Student: The target is a cytochrome c domain-containing protein from Alphaproteobacteria: MADTHPTLEAADIELGEYLSSGCTSCHLISGEQSNIPSIVGWELEGFIYVLEAYRSGELENEVMQNIALSLDDEEILSLAAYFFTVGRDQETE

The starting binder is an antibody Fv: VH: DVHLQESGPGLVKPSQSLSLTCYVTGYSITRFYSLTWIRQFPGNKLEWMGYIEYNGNTFYNPSLKNRISITRDTSKNQFFLKLNSVTAEDTASYYCAAPPRGSPFHGLYWGQGTTLTVSS VL: QIVLTQSPAIMSASPGEKVTLTCSASSTVLPYFVYWYQQKPGSSPKLWIYSASKLASGVPARFSGSGSGTSYSLTISSLEAEDGASYFCHQSLFQDTTFGGGTKLEIK

Here is the predicted structure of the unmutated complex.
Amino acid sequence: MADTHPTLEAADIELGEYLSSGCTSCHLISGEQSNIPSIVGWELEGFIYVLEAYRSGELENEVMQNIALSLDDEEILSLAAYFFTVGRDQETE
Amino acid sequence: DVHLQESGPGLVKPSQSLSLTCYVTGYSITRFYSLTWIRQFPGNKLEWMGYIEYNGNTFYNPSLKNRISITRDTSKNQFFLKLNSVTAEDTASYYCAAPPRGSPFHGLYWGQGTTLTVSS
Amino acid sequence: QIVLTQSPAIMSASPGEKVTLTCSASSTVLPYFVYWYQQKPGSSPKLWIYSASKLASGVPARFSGSGSGTSYSLTISSLEAEDGASYFCHQSLFQDTTFGGGTKLEIK
Repeated sequence: MADTHPTLEAADIELGEYLSSGCTSCHLISGEQSNIPSIVGWELEGFIYVLEAYRSGELENEVMQNIALSLDDEEILSLAAYFFTVGRDQETE
Repeated sequence: DVHLQESGPGLVKPSQSLSLTCYVTGYSITRFYSLTWIRQFPGNKLEWMGYIEYNGNTFYNPSLKNRISITRDTSKNQFFLKLNSVTAEDTASYYCAAPPRGSPFHGLYWGQGTTLTVSS
Repeated sequence: QIVLTQSPAIMSASPGEKVTLTCSASSTVLPYFVYWYQQKPGSSPKLWIYSASKLASGVPARFSGSGSGTSYSLTISSLEAEDGASYFCHQSLFQDTTFGGGTKLEIK
């Protein structure tokens, strides 16, 4: 049966993949002082919720707030779908 | 069914290191989003100690001041806690934990716990 | 770092009563990352409520969770004898993860 998740149906995964380079320059870095969590495989609602919280200022981090403010709702949805999809592909291995 | 079980020495002398192993059955540790250590002091207070993400990144409670190390061995389906320079204040029950099904957003499955006493 | 305060530390109630346990945060937390655990003596904590209001698998419908911002609660609509336990709230976002001090619910 095809995936019926409503958010995935509305998302533009190719746009999410294109935009993802702005995220992965930091979020995939392993380093001795990394405070940057991994974002691959996050649930869609949690990913969207966190970016909206940065955009509104409820969650504070200057870098992430600037990134979140540069994205509109469609771009956030598309990024969420991309990272969710990439995480599910990794789980099937 | 996912099962987590801690194992350790039970007793450690002050200034030594404690080392604990979390044995995981029923699910591959590579499929959890993160693998967590938590301790419970006498009097029931809980303290998050840290976790290791699926990609090997580690995040630690600042209160543990670089005394802590969390590692894993994916070929054995185990992950580990090392805490250096222990004192009597480190006496606690220690738990390993992980979120269900690779999701960071659904809380934690907890192991059965193991008591660690620091005494001279 | 966010401090979670649970009051009272000990609460007594009789079967059939409505019980509300509270959890207050020192600054705003996101409800999506708020959890509750039930712990019976001699056992490890068990996930009870996640995302502030969603019941974990197998949790009886008499339990509910609510809250936003700095104020969260767990409610038992009609207490059963088996509900005697310690209840802990938990907030977690990346490395900023803390537990409340717990409320021990005693059944009269």

Where do they meet?

Tutor: Every structure and binding effect here is computed, not measured. Numbering is sequential along each chain; binder residues are marked heavy or light, and all others are the target's. Heavy Y33, heavy E53, heavy Y54 and heavy N55 gather around S38 in a target loop. Heavy Y33, heavy F105 and light F94 surround W42, while light L30, light Y32 and light F33 cover the helix at E45 to V50.

Student: Heavy R101 only grazes E91. Is the heavy R101->K mutant a stronger binder?

Tutor: No, it is predicted to bind about as well. Lysine makes no lasting contact, and heavy Y33 loses its hydrogen bond to W42. The start remains our baseline, which changes only when a mutant improves on it.

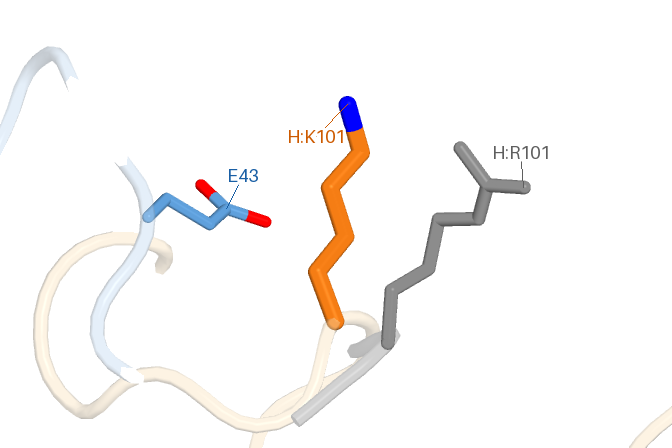
Heavy R101->K near E43, with the old side chain gray, the new orange and the target blue. Only one of the repeated predictions is pictured each time, with dashes for its possible hydrogen bonds; the text counts only contacts that most of the models share.

Student: Heavy G102 has no stable contact, while heavy F105 rests against W42 and G46. Does heavy G102->A with heavy F105->K strengthen the binder's hold?

Tutor: No, predicted binding gets much weaker, with no reliable placement on the target. Losing aromatic packing or glycine's flexibility could be responsible.

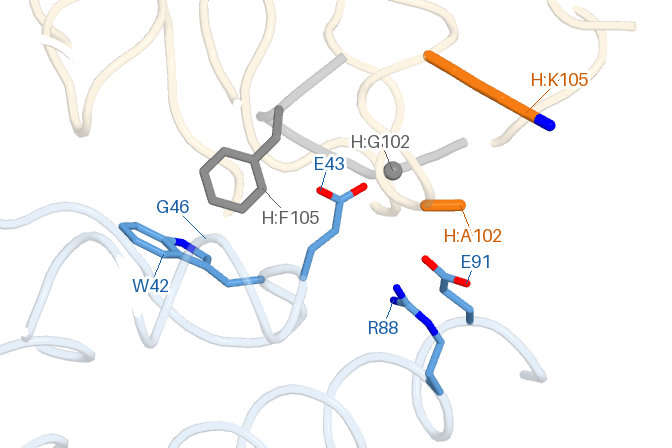
Heavy F105->K and heavy G102->A laid onto the baseline pose, by W42, E43 and G46.

Student: Does heavy R101->L, replacing that arginine at the edge of E91, enhance binding?

Tutor: No, modelled binding is essentially unaltered. Leucine finds no partner, and heavy S103 stops packing against E43. The positive charge seems dispensable.

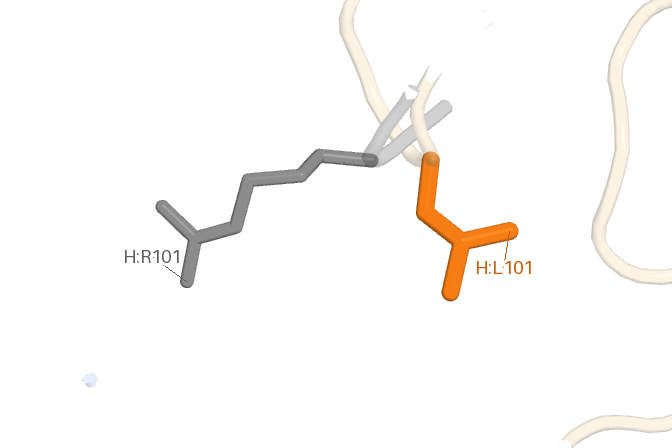
Heavy R101->L, with no target residue close enough to show.

Student: Heavy E53 hydrogen-bonds to S38, heavy F59 skims S34 through P37, and heavy F105 meets W42 and G46. Is the mutant with heavy E53->W, heavy F59->Y and heavy F105->K stronger?

Tutor: No, it is expected to bind about as well. Tryptophan lies against S38, while tyrosine and lysine engage nothing steadily. The pose shifts, and extra light-chain packing may compensate.

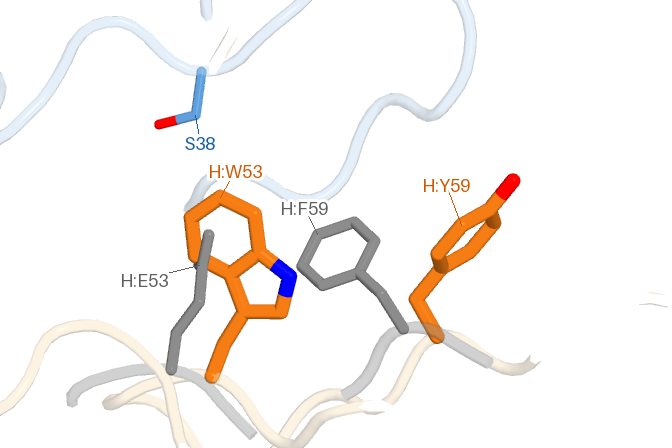
Heavy F59->Y and heavy E53->W, shown with S38.

Student: Heavy N55 also hydrogen-bonds to S38. Does heavy N55->L strengthen the hold?

Tutor: No, computed binding stays roughly where it was. Leucine leans on I29, apparently an even trade of a polar contact for a hydrophobic one.

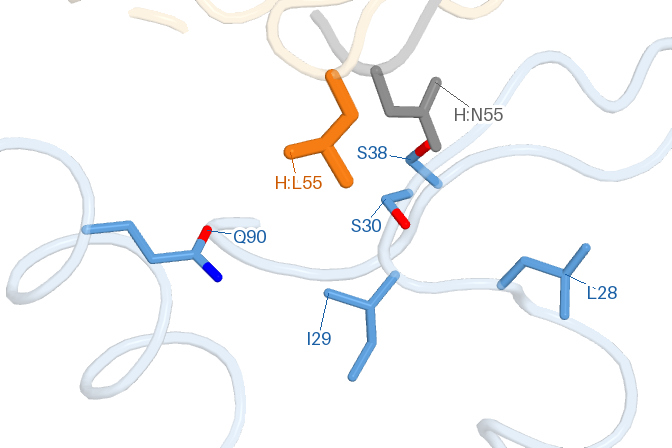
Heavy N55->L among L28, I29, S30 and S38.

Student: Heavy Y33 hydrogen-bonds to the S38 backbone and to W42, which it also lies against. Heavy T30 and heavy G107 have no regular partners. Do heavy T30->K, heavy Y33->R and heavy G107->L enhance binding?

Tutor: No, they reduce predicted binding. The pose is too uncertain to read contacts from, and no single edit can be blamed.

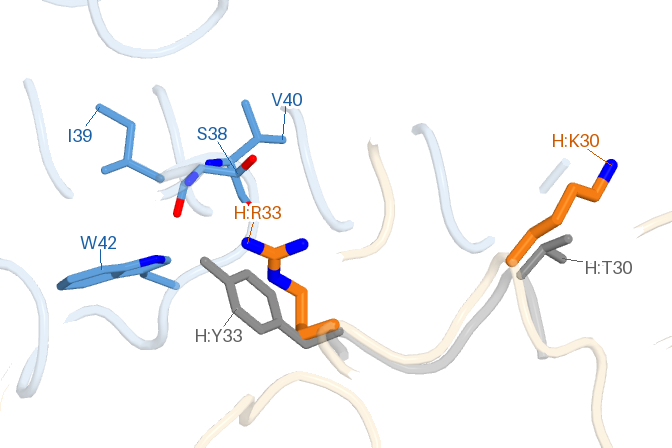
Heavy Y33->R and heavy T30->K laid onto the baseline pose, by S38, V40 and W42.

Student: Light F94 sits against P37 and W42. Is the light F94->L mutant stronger?

Tutor: No, its predicted binding is similar. Leucine keeps the W42 contact and light Q95 picks up P37, so a ring seems unnecessary here.

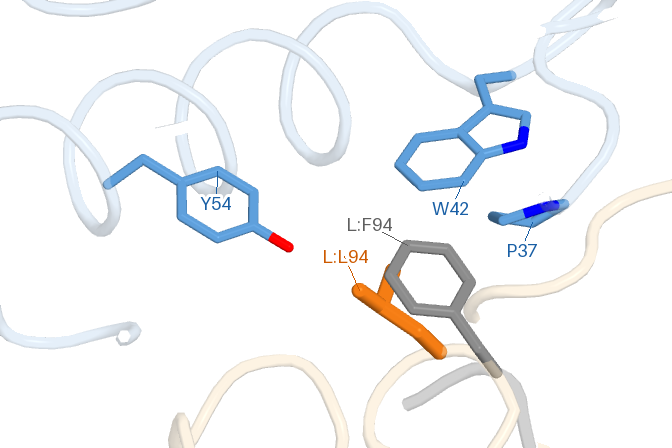
Light F94->L beside P37, W42 and Y54.

Student: Heavy Y33 holds S38 and W42, heavy Y54 covers S38 and V40, and light Q95 brushes N35. Do heavy Y33->R, heavy Y54->S and light Q95->D strengthen the hold?

Tutor: No, modelled binding hardly moves. Arginine hydrogen-bonds to the V40 backbone and meets G41, serine disengages, and aspartate still brushes N35. Heavy E53 and heavy N55 lose their bonds to S38, so gains and losses may cancel.

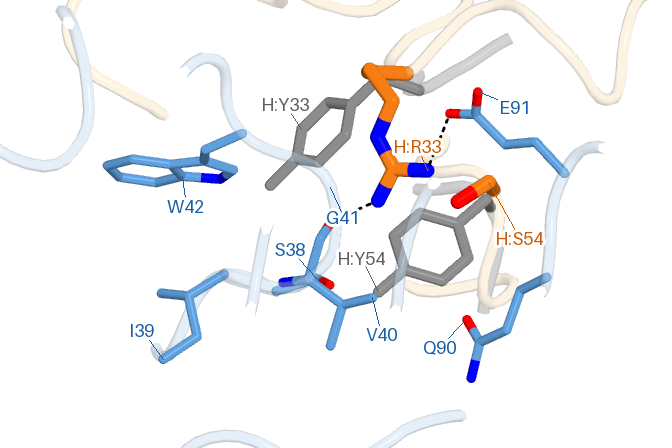
Heavy Y33->R and heavy Y54->S along S38 through W42.

Student: Heavy E53 bonds to S38, while light L93 just reaches L59 and light Q95 just reaches N35. Do heavy E53->D, light L93->N and light Q95->D enhance binding?

Tutor: No, binding is predicted to be about unchanged. The shorter heavy D53 still bonds to S38, light N93 grazes L59, and light D95 has no steady partner. Heavy Y33 loses its bond to W42, possibly offsetting any benefit.

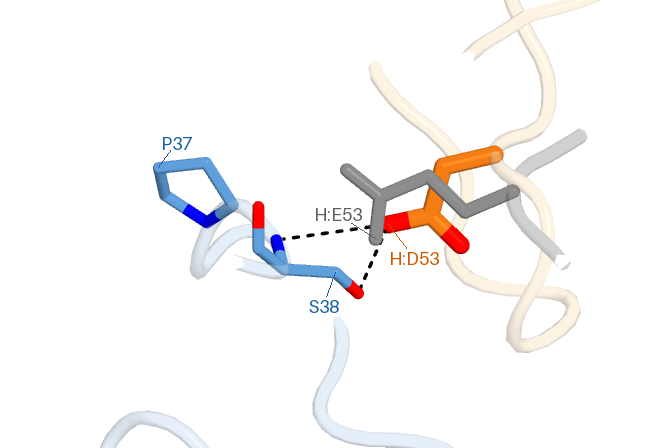
Heavy E53->D beside P37 and S38.

Student: Returning to light F94, against P37 and W42, is the light F94->I mutant stronger?

Tutor: No, it is computed to bind about as well. Isoleucine keeps both contacts, suggesting that hydrophobic bulk suffices. Heavy N55 gains S30 and heavy N57 gains Q33, without evident benefit.

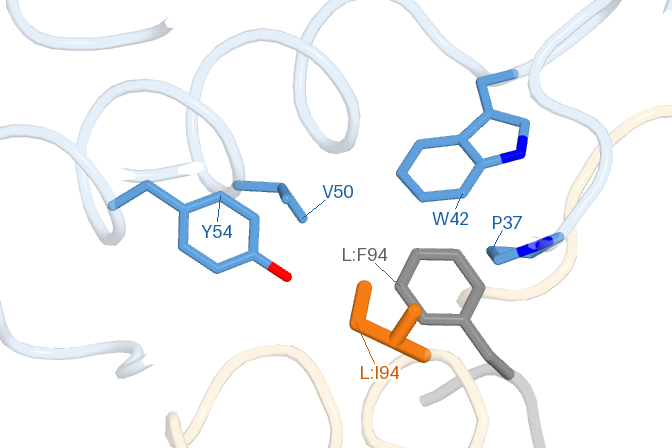
Light F94->I among P37, W42, V50 and Y54.

Student: Light Q95 has only that glancing contact with N35. Does light Q95->D alone strengthen the hold?

Tutor: Yes, it strengthens predicted binding and joins the baseline. Aspartate makes no lasting contact, but heavy N55 gains a hydrogen bond to the I29 backbone, and heavy N57 bonds to the backbone and side chain of S34. The benefit is probably indirect, and companion edits may have masked it earlier.

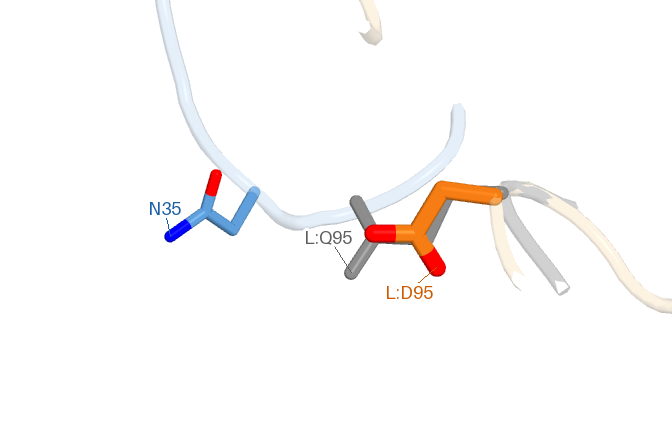
Light Q95->D near N35.

Student: Heavy F59 now nestles against N35, I36 and P37. Does heavy F59->Y enhance binding?

Tutor: No, it reduces modelled binding. Tyrosine loses that packing, and heavy E53 lets go of S38. The added hydroxyl may fit poorly here; the earlier mutant tolerating it had other edits and a shifted pose.

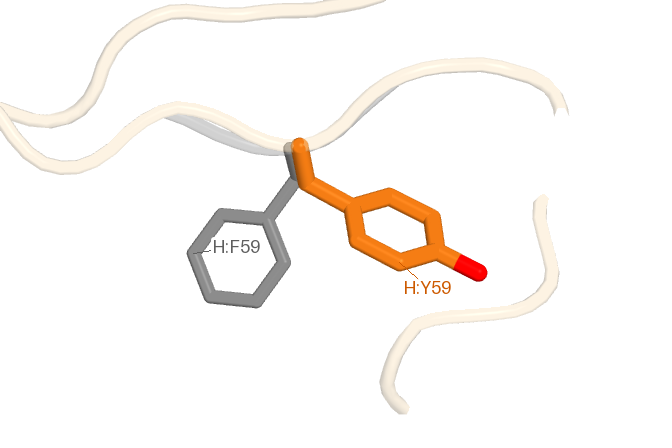
Heavy F59->Y, with no target residue near enough to draw.

Student: Heavy Y54 covers S38 and V40 and bonds to the V40 backbone; light A52 has no stable contact. Is the mutant with heavy Y54->S and light A52->T stronger?

Tutor: No, its expected binding is about the same. Neither new residue engages the target, but heavy N57 adds contacts with Q33 and S34, perhaps making up for the missing ring.

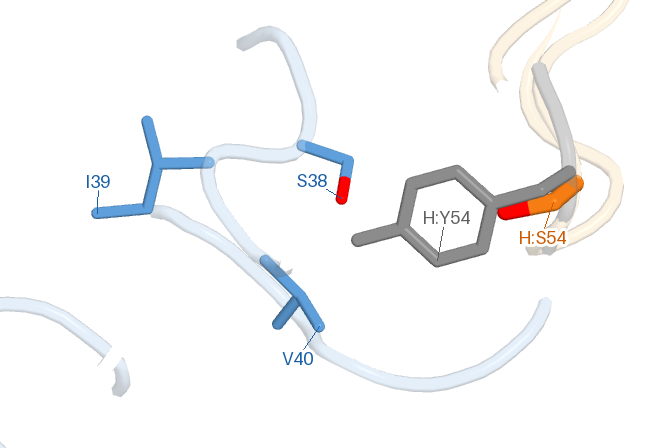
Heavy Y54->S beside S38, I39 and V40.

Student: Neither heavy S34 nor heavy R101 consistently touches the target in this baseline. Do heavy S34->A and heavy R101->I strengthen the hold?

Tutor: Yes, computed binding strengthens, and both enter the baseline. Neither makes steady contact, but heavy R31 gains a salt bridge with E91 and the heavy F105 backbone bonds to E43, though some other contacts go. The pair may reposition the binder's loops; their contributions cannot be separated.

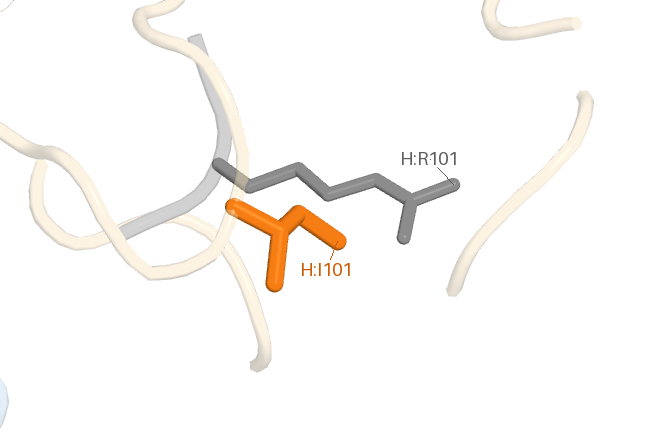
Heavy R101->I, with no target residue within drawing range.

Student: The heavy G56 backbone bonds to Q33. Light Y32 lies along E45, G46 and Y49, hydrogen-bonding to E43 and the G46 backbone. Do heavy G56->N and light Y32->R enhance binding?

Tutor: No, they sharply reduce predicted binding, and no dependable pose emerges. Arginine may be a poor substitute for a ring lying on the helix, or the heavy loop may need glycine's backbone freedom.

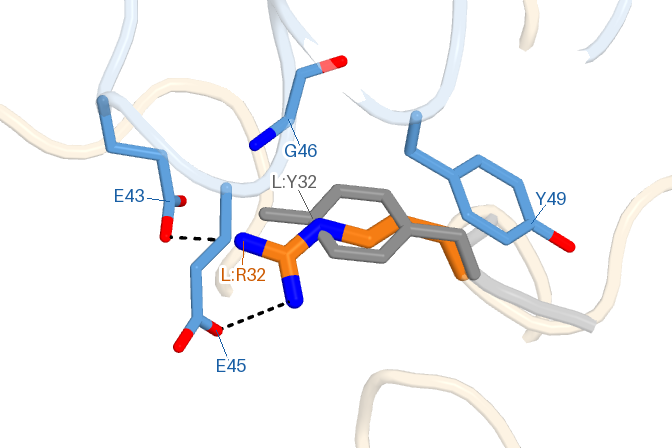
Light Y32->R with E43, E45, G46 and Y49.

Student: Heavy Y54 still covers S38 and V40, light A52 lacks a partner, and light K54 forms a salt bridge with E45. Is the mutant with heavy Y54->S, light A52->T and light K54->R stronger?

Tutor: Yes, it is predicted to be stronger and becomes the baseline. Arginine keeps the bridge, while serine and threonine make no steady contact. Heavy E53 gains packing against P37 but loses a bond to S38. Arginine's broader charged group may help, since the other two edits were neutral together, but that was on a different baseline.

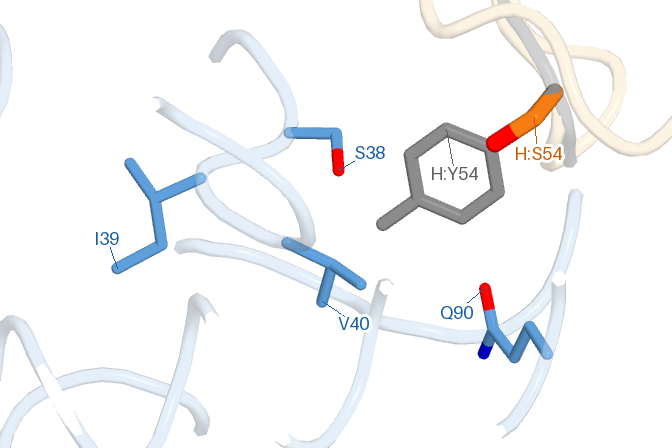
Heavy Y54->S near S38, I39, V40 and Q90.

Student: Heavy I101 now grazes E91. Does heavy I101->Y strengthen the hold?

Tutor: No, modelled binding gets much weaker. Tyrosine only brushes E43, and both heavy F105 and light Y32 lose their hydrogen bonds to that glutamate. The bulky ring may disturb the loop, outweighing contacts gained elsewhere.

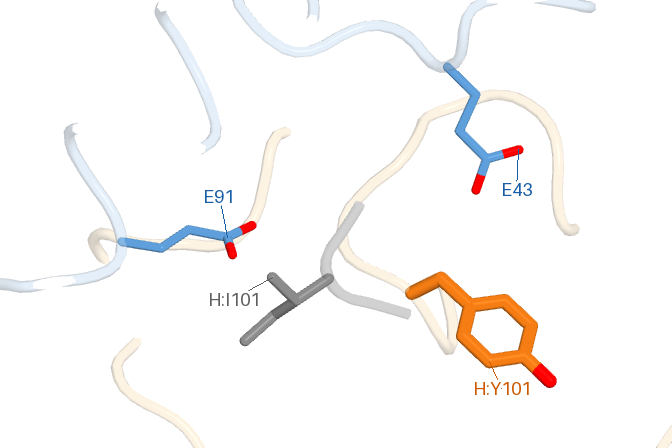
Heavy I101->Y with E43 and E91.

Student: With heavy I101 grazing E91 and light R54 bridging to E45, do heavy I101->K and light R54->N enhance binding?

Tutor: No, they greatly reduce expected binding. Lysine still grazes E91, but neutral asparagine loses the bridge, and heavy F105 releases E43. The bridge is a plausible cause, since lysine was tolerated in the starting design, but either edit could contribute.

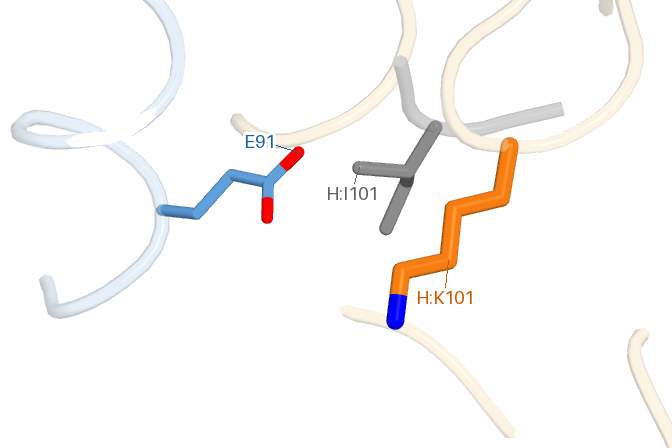
Heavy I101->K near E91.

Student: Which design comes out best overall?

Tutor: The one carrying heavy S34->A, heavy Y54->S, heavy R101->I, light A52->T, light K54->R and light Q95->D. It is predicted to bind far better than the start, with a confidently modelled interface.

Its sequence is: VH: DVHLQESGPGLVKPSQSLSLTCYVTGYSITRFYALTWIRQFPGNKLEWMGYIESNGNTFYNPSLKNRISITRDTSKNQFFLKLNSVTAEDTASYYCAAPPIGSPFHGLYWGQGTTLTVSS VL: QIVLTQSPAIMSASPGEKVTLTCSASSTVLPYFVYWYQQKPGSSPKLWIYSTSRLASGVPARFSGSGSGTSYSLTISSLEAEDGASYFCHQSLFDDTTFGGGTKLEIK

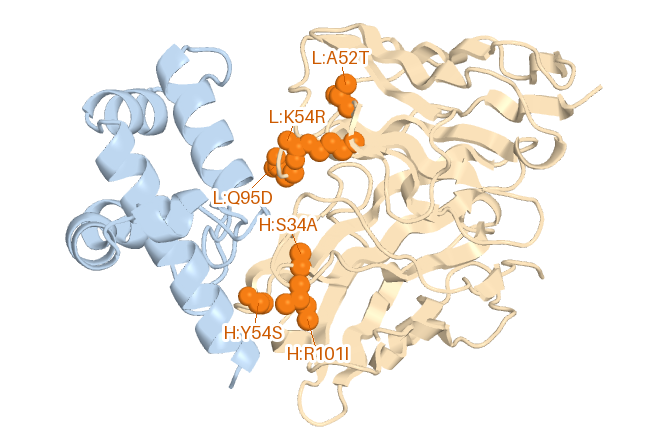
The final complex, with the target pale blue, the binder pale orange and the changed side chains as orange spheres.

Student: What does this target want from a binder?

Tutor: The predictions favor hydrophobic cover over P37 and W42, supplied by heavy Y33, heavy F59, heavy F105 and light F94. Light 94 also accepts leucine or isoleucine, whereas heavy 59 prefers phenylalanine to tyrosine. On the helix, they favor keeping light L30, light Y32 and light F33, with a positive side chain at light 54 facing E45.

Hydrogen bonds complete the interface: heavy Y33 and heavy E53 to the S38 backbone, heavy N57 to the S34 backbone, heavy T58 to Q33, heavy R31 to the E91 backbone, and light Y32 and the heavy F105 backbone to E43. Heavy 54 needs no ring. Away from direct contact, the predictions favor aspartate at light 95, and alanine at heavy 34 together with isoleucine at heavy 101.

They disfavor tyrosine at heavy 101 and edits that cost the E43 bonds or the E45 bridge. Replacing an interface aromatic with a positive residue while also replacing a loop glycine is a combination to avoid.